# Side-chain swaps in a minibinder against a Vagococcus MarR-type protein

The target is an HTH marR-type domain-containing protein from Vagococcus.

Target sequence: MTEDKNLQLKTLLLSFREVHQKTRHILNAAAMEKEITIVQLLIADIIKHSPGIHSQDVAKEMKLAKSTVSGTINRMITAGFITTTEHPTDKRCHQLHVTDCGLKKIRETYDIYLENLASLLDIGPEKIETLLSIHDDLLTKIDEVTI

Starting minibinder: SDFEGKSEEEIAAILIARIEELIDALKEFRKNNPGASKEEKMAVVMELLDQSDGLSDLFDIYVAGDSSNFLEAEEDFNTAAADFLRN

Folding the sequences together gives this model.
């Protein structure tokens, strides 16, 4: 691979990272306005979409240690965002559910986040459609990579 | 560069230590500014979040391996920041 093509590829990948970091910063700011962490928000989203999920599966998806996830979940239970029940056949496993209070906190945080990003739509629907099409092409190419 | 000649493990440890220093900055601000308004506290949190984002960028650039310890340090800082705003 030539040096010019290496630079082009590196520039492309760094551009994805910059967009991701800037949107993550805005999400973190929205979470702080609601006095929660981005990790709490993401844990609640995972549980919302997989009711009854176990804490160790949450930790795996988050790439966090079980102890860190357990501590965070305990804080969320104390705040009333999550409930837990014992697994019917394995008492060491606890099934997790998001409460109505937790769902409200998630919704309010994402409302702030999306309001802060609303100006992204100013680039126009045609450019957004093109960008989504380009992202589909990139994902197809990335899926062809054998590792 | 600051990381010249260092292993990924050494770089990860440096970046984790820098995230942990952000927690100390919150404690120092509270100690020195006990009457700070919520707006002043939010401004401090936003500055430190920007630094945390920069450290996350450096981690992803220089460390290909396991990120779990760094992500734990980030959560520790974010928890301290949320508590700082709440109290």
């Amino acid at each position: 691979m030539t040096e010019d093509k290496n630079l082009q590829l590196k520039t492309l990948l760094l551009s994805f990272r910059e967009v991701h970091q800037k949107t993550r910063h805005i999400l973190n700011a929205a979470a702080m306005e609601k006095e929660i962490t981005i990790v709490q928000l993401l844990i609640a989203d995972i549980i919302k979409h997989s009711p009854g999920i176990h804490s160790q599966d949450v930790a795996k998806e988050m790439k966090l240690a079980k102890s860190t996830v357990s501590g965070t979940i305990n804080r969320m239970i104390t705040a009333g965002f999550i409930t837990t029940t014992e697994h019917p056949t394995d008492k060491r496993c606890h099934q997790l559910h998001v409460t109505d209070c937790g769902l409200k906190k998630i919704r309010e945080t994402y409302d702030i986040y999306l309001e802060n990003l609303a100006s992204l739509l100013d680039i126009g629907p045609e450019k957004i459609e093109t960008l989504l099409s380009i992202h589909d092409d990139l994902l197809t190419k990335i899926d062809e990579v054998t590792i | 560069s600051d990381f010249e000649g260092k292993s990924e493990e050494e770089i990860a440890a440096i970046l984790i230590a820098r995230i942990e220093e952000l927690i100390d900055a919150l404690k120092e601000f509270r100690k020195n500014n006990p009457g700070a308004s919520k707006e002043e506290k939010m401004a401090v949190v936003m500055e430190l979040l920007d630094q945390s984002d920069g450290l996350s960028d450096l981690f992803d650039i220089y460390v290909a391996g396991d990120s779990s310890n760094f992500l734990e340090a980030e959560e520790d800082f974010n928890t301290a920041a949320a508590d700082f705003l709440r109290n």

All structures and affinity changes are computational predictions, not measurements.

## 1. Positions 46 and 71

The first variant swaps binder methionine 46 to histidine and leucine 71 to methionine; the original residues touch target Ala29 and Leu64, respectively. Predicted affinity decreases, so the starting design remains the reference. Both contacts persist, but binder Leu49 leaves target Met32, possibly loosening hydrophobic packing.

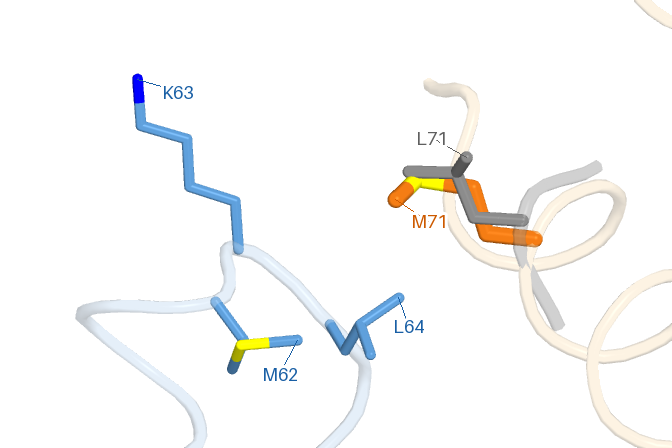
Leucine 71 to methionine near target Lys63 and Leu64, with the old side chain gray, the new orange and target residues blue. In every panel, a dashed line is a polar contact in that particular model; a bond that most other predictions lack is treated as absent in the text.

## 2. Position 85

In binder helix 3, leucine 85, which rests against target Met32, changes to phenylalanine. The calculation strongly disfavors this swap. No reliable binding pose emerges, suggesting that the rigid ring fits poorly here.

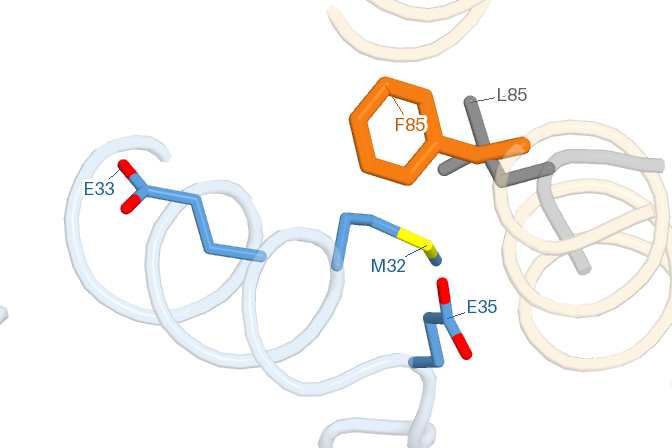
Leucine 85 to phenylalanine, overlaid on the reference pose beside target Met32, Glu33 and Glu35.

## 3. Positions 50, 53 and 85

This variant combines aspartate 50 to glutamine, aspartate 53 to serine and leucine 85 to phenylalanine. Originally, Asp50 grazes target His25, Asp53 hydrogen-bonds to it, and Leu85 contacts target Met32. Predicted affinity is far lower, and the binder's placement becomes uncertain. Phenylalanine, already damaging alone, could account for this.

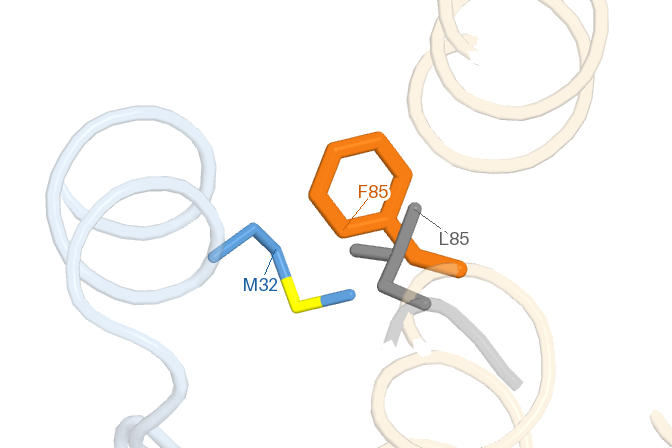
Leucine 85 to phenylalanine beside target Met32.

## 4. Positions 75 and 79

Binder glutamate 75 changes to lysine and threonine 79 to tyrosine. The glutamate hydrogen-bonds to target Thr37, touches Val39 and forms a salt bridge with target Arg75, which the threonine also contacts. The variant scores far below the reference, without a dependable pose. Lysine may repel the arginine, although tyrosine's bulk could contribute.

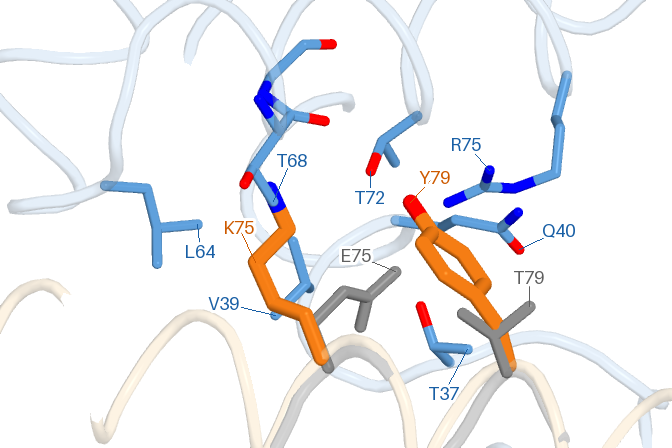
Glutamate 75 to lysine and threonine 79 to tyrosine, overlaid on the reference pose near target Thr37, Val39 and Arg75.

## 5. Position 49

In helix 2, leucine 49, lying against target Asn28 and Met32, changes to glutamine. The swap is expected to reduce affinity. Glutamine keeps the Asn28 contact but loses Met32, probably because a polar amide suits methionine's hydrophobic surface poorly.

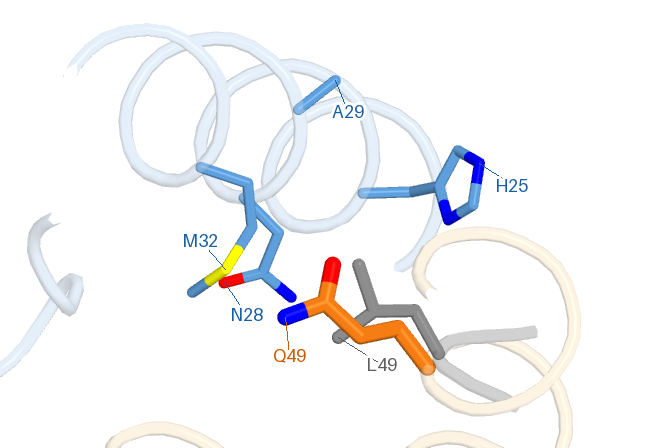
Leucine 49 to glutamine near target Asn28, Ala29 and Met32.

## 6. Positions 46 and 59

Methionine 46, touching target Ala29, changes to lysine, and phenylalanine 59, without a persistent target contact, to methionine. Predicted affinity increases, and this variant becomes the reference. Neither new residue consistently touches the target, leaving the cause unclear. Elsewhere, binder Asp53 shifts its hydrogen bond from target His25 to Asn28, while binder Asp57 gains one to His25.

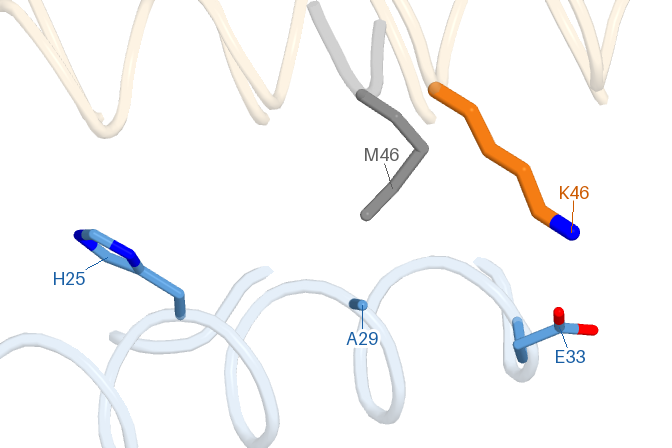
Methionine 46 to lysine near target His25, Ala29 and Glu33.

## 7. Position 53

Aspartate 53, which now rests on target His25 and hydrogen-bonds to Asn28, changes to asparagine. The calculation favors the swap, which is carried forward. The contacts are unchanged and do not explain the gain; a neutral amide may simply be less costly to shield from water than a carboxylate.

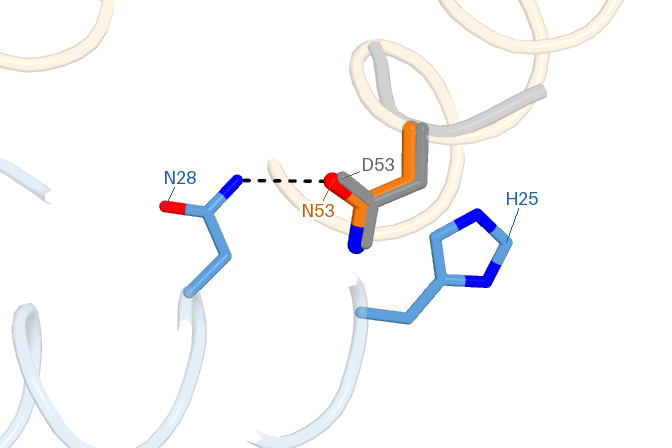
Aspartate 53 to asparagine beside target His25 and Asn28.

## 8. Positions 53 and 57

Asparagine 53, contacting target His25 and Asn28, changes to tyrosine, and aspartate 57, contacting target Gln21 and His25, to asparagine. Predicted affinity is about the same, and the reference stands. Tyr53 lies against Gln21 and His25, while Asn57 only grazes Gln21. New packing and a hydrogen bond from binder Asp50 to His25 may offset the hydrogen bonds lost at both positions.

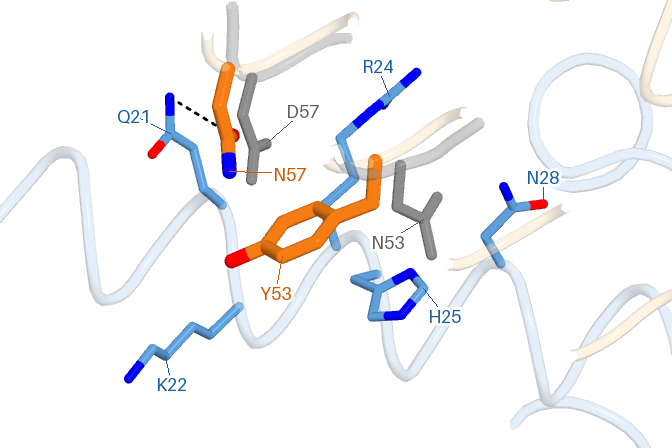
Asparagine 53 to tyrosine and aspartate 57 to asparagine near target Gln21, His25 and Asn28.

## 9. Position 79

Threonine 79, which touches target Arg75, changes to glutamine. The variant scores about level with the reference and is not retained. The longer side chain reaches target Thr37 and hydrogen-bonds to Gln40 and Arg75, but these bonds may merely replace bonds to water.

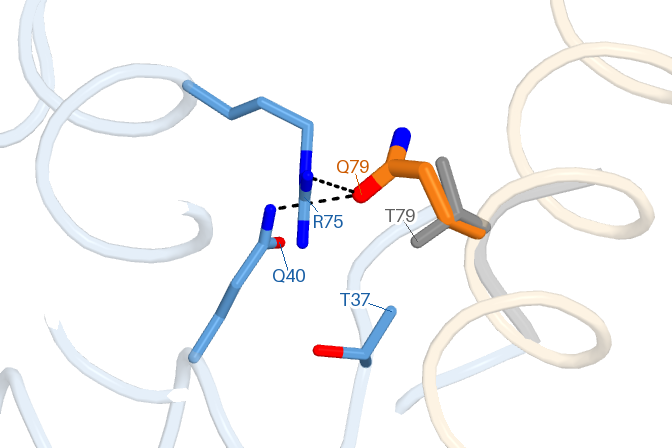
Threonine 79 to glutamine beside target Thr37, Gln40 and Arg75.

## 10. Positions 38 and 85

The swaps are lysine 38 to leucine and leucine 85 to phenylalanine. Lys38 forms a salt bridge with target Glu35, and Leu85 touches target Met32 and Glu35. Predicted affinity decreases sharply, with no trustworthy pose. Leucine cannot preserve the salt bridge, but the phenylalanine alone could explain the loss.

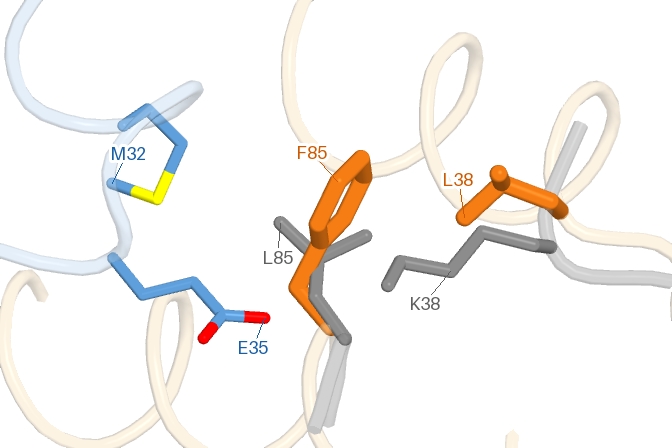
Lysine 38 to leucine and leucine 85 to phenylalanine near target Met32 and Glu35.

## 11. Positions 49, 68 and 75

Leucine 49 changes to isoleucine, serine 68 to aspartate and glutamate 75 to alanine. Leu49 touches target Asn28, Ala29 and Met32; Ser68 has no stable partner; Glu75 engages target Thr37, Val39, Thr72 and Arg75. The calculation strongly disfavors the variant and cannot place it reliably. Losing the carboxylate's hydrogen bonds and salt bridge is a plausible cause, though not an isolated one.

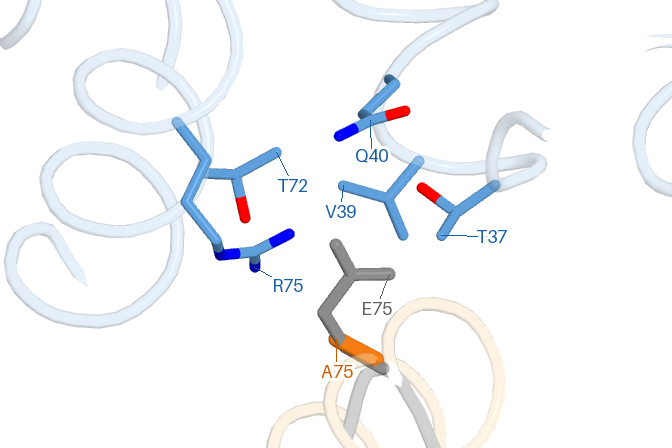
Glutamate 75 to alanine, overlaid on the reference pose near target Thr37, Thr72 and Arg75.

## 12. Positions 61, 79 and 82

This variant swaps isoleucine 61 to glutamate, threonine 79 to glutamine and alanine 82 to valine. The old residues touch target Arg17, Arg75 and Glu35, respectively. Predicted affinity is higher, and all three swaps enter the reference.

Glu61 only brushes Arg17, Gln79 hydrogen-bonds to target Gln40 and Arg75, and Val82 nestles against target Met32, Glu35 and Ile36. Binder Arg86 also gains a salt bridge with Glu35. Since Gln79 alone makes little difference, valine's fuller packing may contribute, but its effect is not tested separately.

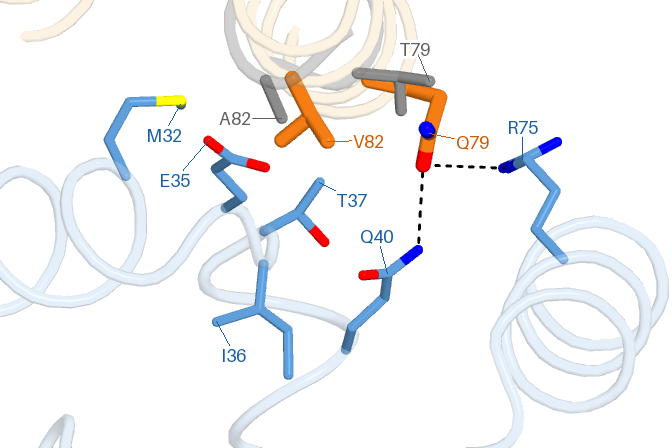
Alanine 82 to valine and threonine 79 to glutamine near target Met32, Ile36, Gln40 and Arg75.

## 13. Positions 46 and 86

Lysine 46, now paired with target Glu33, changes to histidine, and arginine 86, bonded to target Glu35's backbone and carboxylate, to lysine. Predicted affinity is essentially unchanged, so neither swap is kept. His46 has no lasting target contact, and Lys86 simply leans on Glu35, suggesting that the lost salt bridges add little.

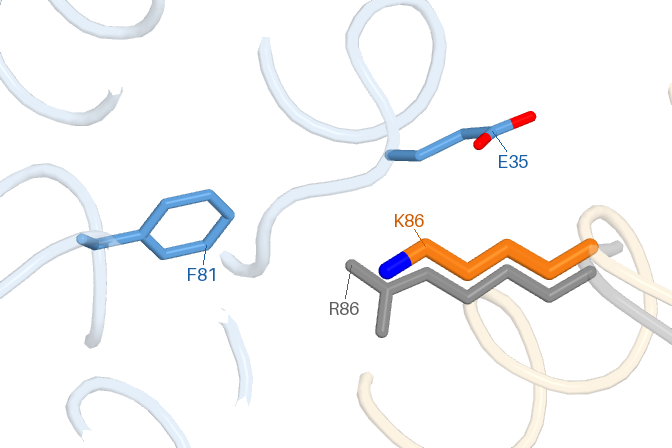
Arginine 86 to lysine near target Glu35 and Phe81.

## 14. Positions 75 and 81

Binder glutamate 75, engaging target Thr37, Val39 and Arg75, changes to arginine, and alanine 81, against target Met32, to valine. The pair is expected to reduce affinity greatly, and no credible pose results. Repulsion from target Arg75 is a likely factor, although valine may also crowd Met32.

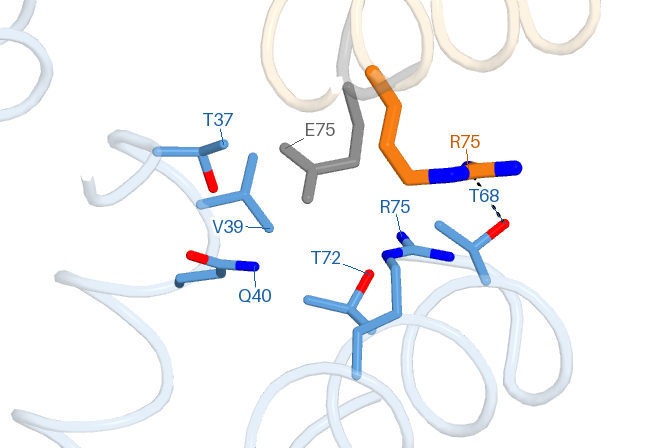
Glutamate 75 to arginine near target Thr37, Val39 and Arg75.

## 15. Positions 53, 56 and 86

The swaps are asparagine 53 to threonine, serine 56 to asparagine and arginine 86 to tyrosine. Asn53 contacts target His25 and Asn28, Ser56 skims target Arg24, and Arg86 bonds to target Glu35. The variant scores far below the reference.

The new residues hydrogen-bond to target His25, Gln21 and the Met32 and Glu33 backbone, respectively. However, binder Lys38 loses its salt bridge, Val45 its Met32 contact and Asp57 its His25 hydrogen bond, suggesting that the new bonds come at the expense of the wider fit.

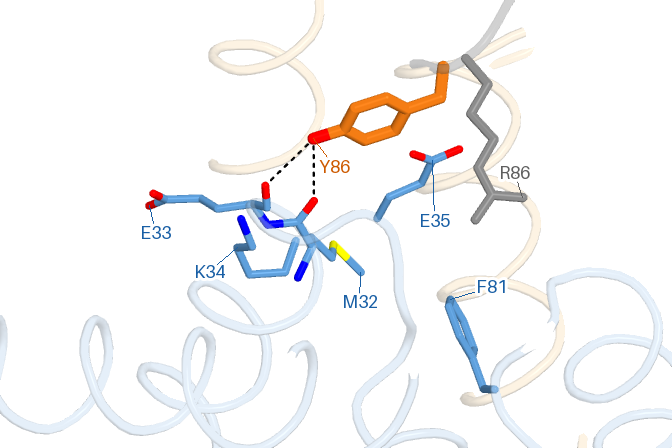
Arginine 86 to tyrosine near target Met32, Glu33 and Glu35.

## 16. Position 71

Leucine 71, against the target's loop residue Leu64, changes to asparagine. Predicted affinity holds roughly steady, and the reference stays. Asn71 only skims target Lys63 and Leu64, so hydrophobic packing here appears dispensable.

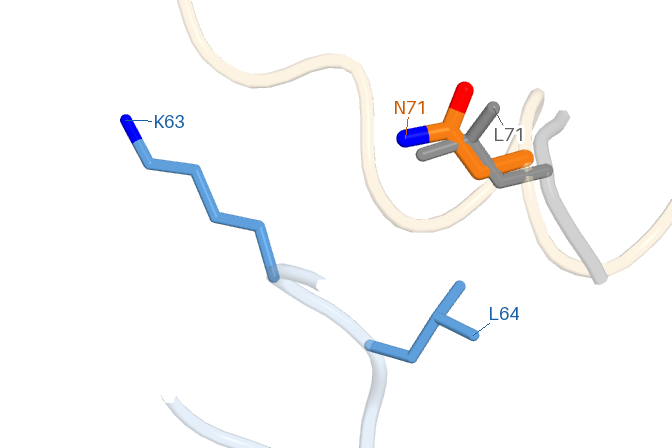
Leucine 71 to asparagine beside target Lys63 and Leu64.

## 17. Positions 78 and 86

Asparagine 78, touching target Met32 and Thr37, changes to serine, and arginine 86, bonded to target Glu35, to glutamine. Together they are expected to enhance affinity, and both are retained. Ser78 keeps only the Thr37 contact, while Gln86 hydrogen-bonds to Glu35 without a salt bridge. These contacts do not explain the gain, though smaller side chains might ease crowding.

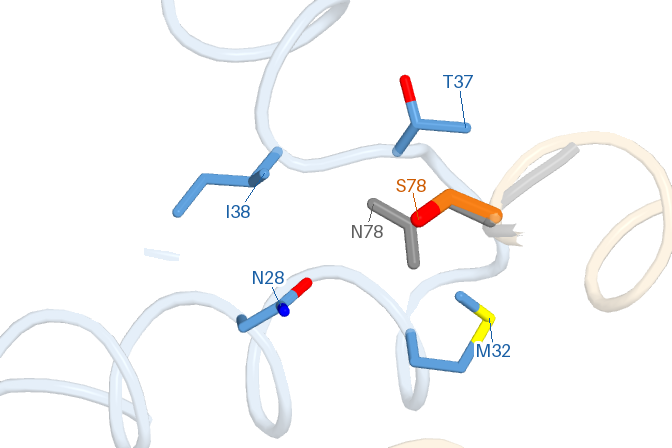
Asparagine 78 to serine near target Asn28, Met32 and Thr37.

## Final design and target preferences

Variant 17 is the best overall, with predicted affinity far higher than the starting design's. It carries Lys46, Asn53, Met59, Glu61, Ser78, Gln79, Val82 and Gln86.

Final sequence: SDFEGKSEEEIAAILIARIEELIDALKEFRKNNPGASKEEKMAVVKELLDQSNGLSDLMDEYVAGDSSNFLEAEEDFSQAAVDFLQN

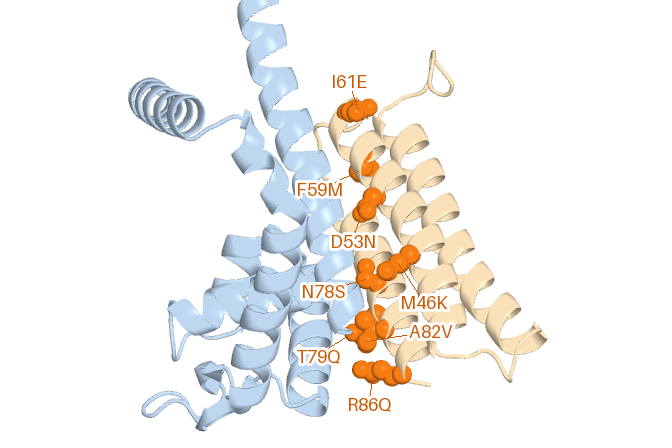
The final complex, with the target pale blue, the binder pale orange and side chains that differ from the start as orange spheres.

The predictions favor aliphatic side chains around target Met32, supplied by Val45 and Leu49 of binder helix 2 and Ala81, Val82 and Leu85 of helix 3. They also favor glutamate at binder position 75, beside target Thr37 and Val39. Every variant replacing it scores far lower, although each carries other swaps, and its salt bridge with target Arg75 is absent from the final model.

Around this core, the predictions favor polar groups, most clearly asparagine over aspartate at binder position 53, facing target His25 and Asn28. Binder Ser78, Gln79 and Gln86, like Val82, are favored only as parts of combinations. Binder Lys38 and Lys46 pair with target Glu35 and Glu33, though neither is shown to be essential, and position 71 tolerates a polar residue.

The calculation argues against phenylalanine at binder position 85, glutamine at 49 and, less directly, removing or reversing the charge at 75. Extra hydrogen bonds do not reliably raise predicted affinity, particularly when existing packing around target Met32 is lost.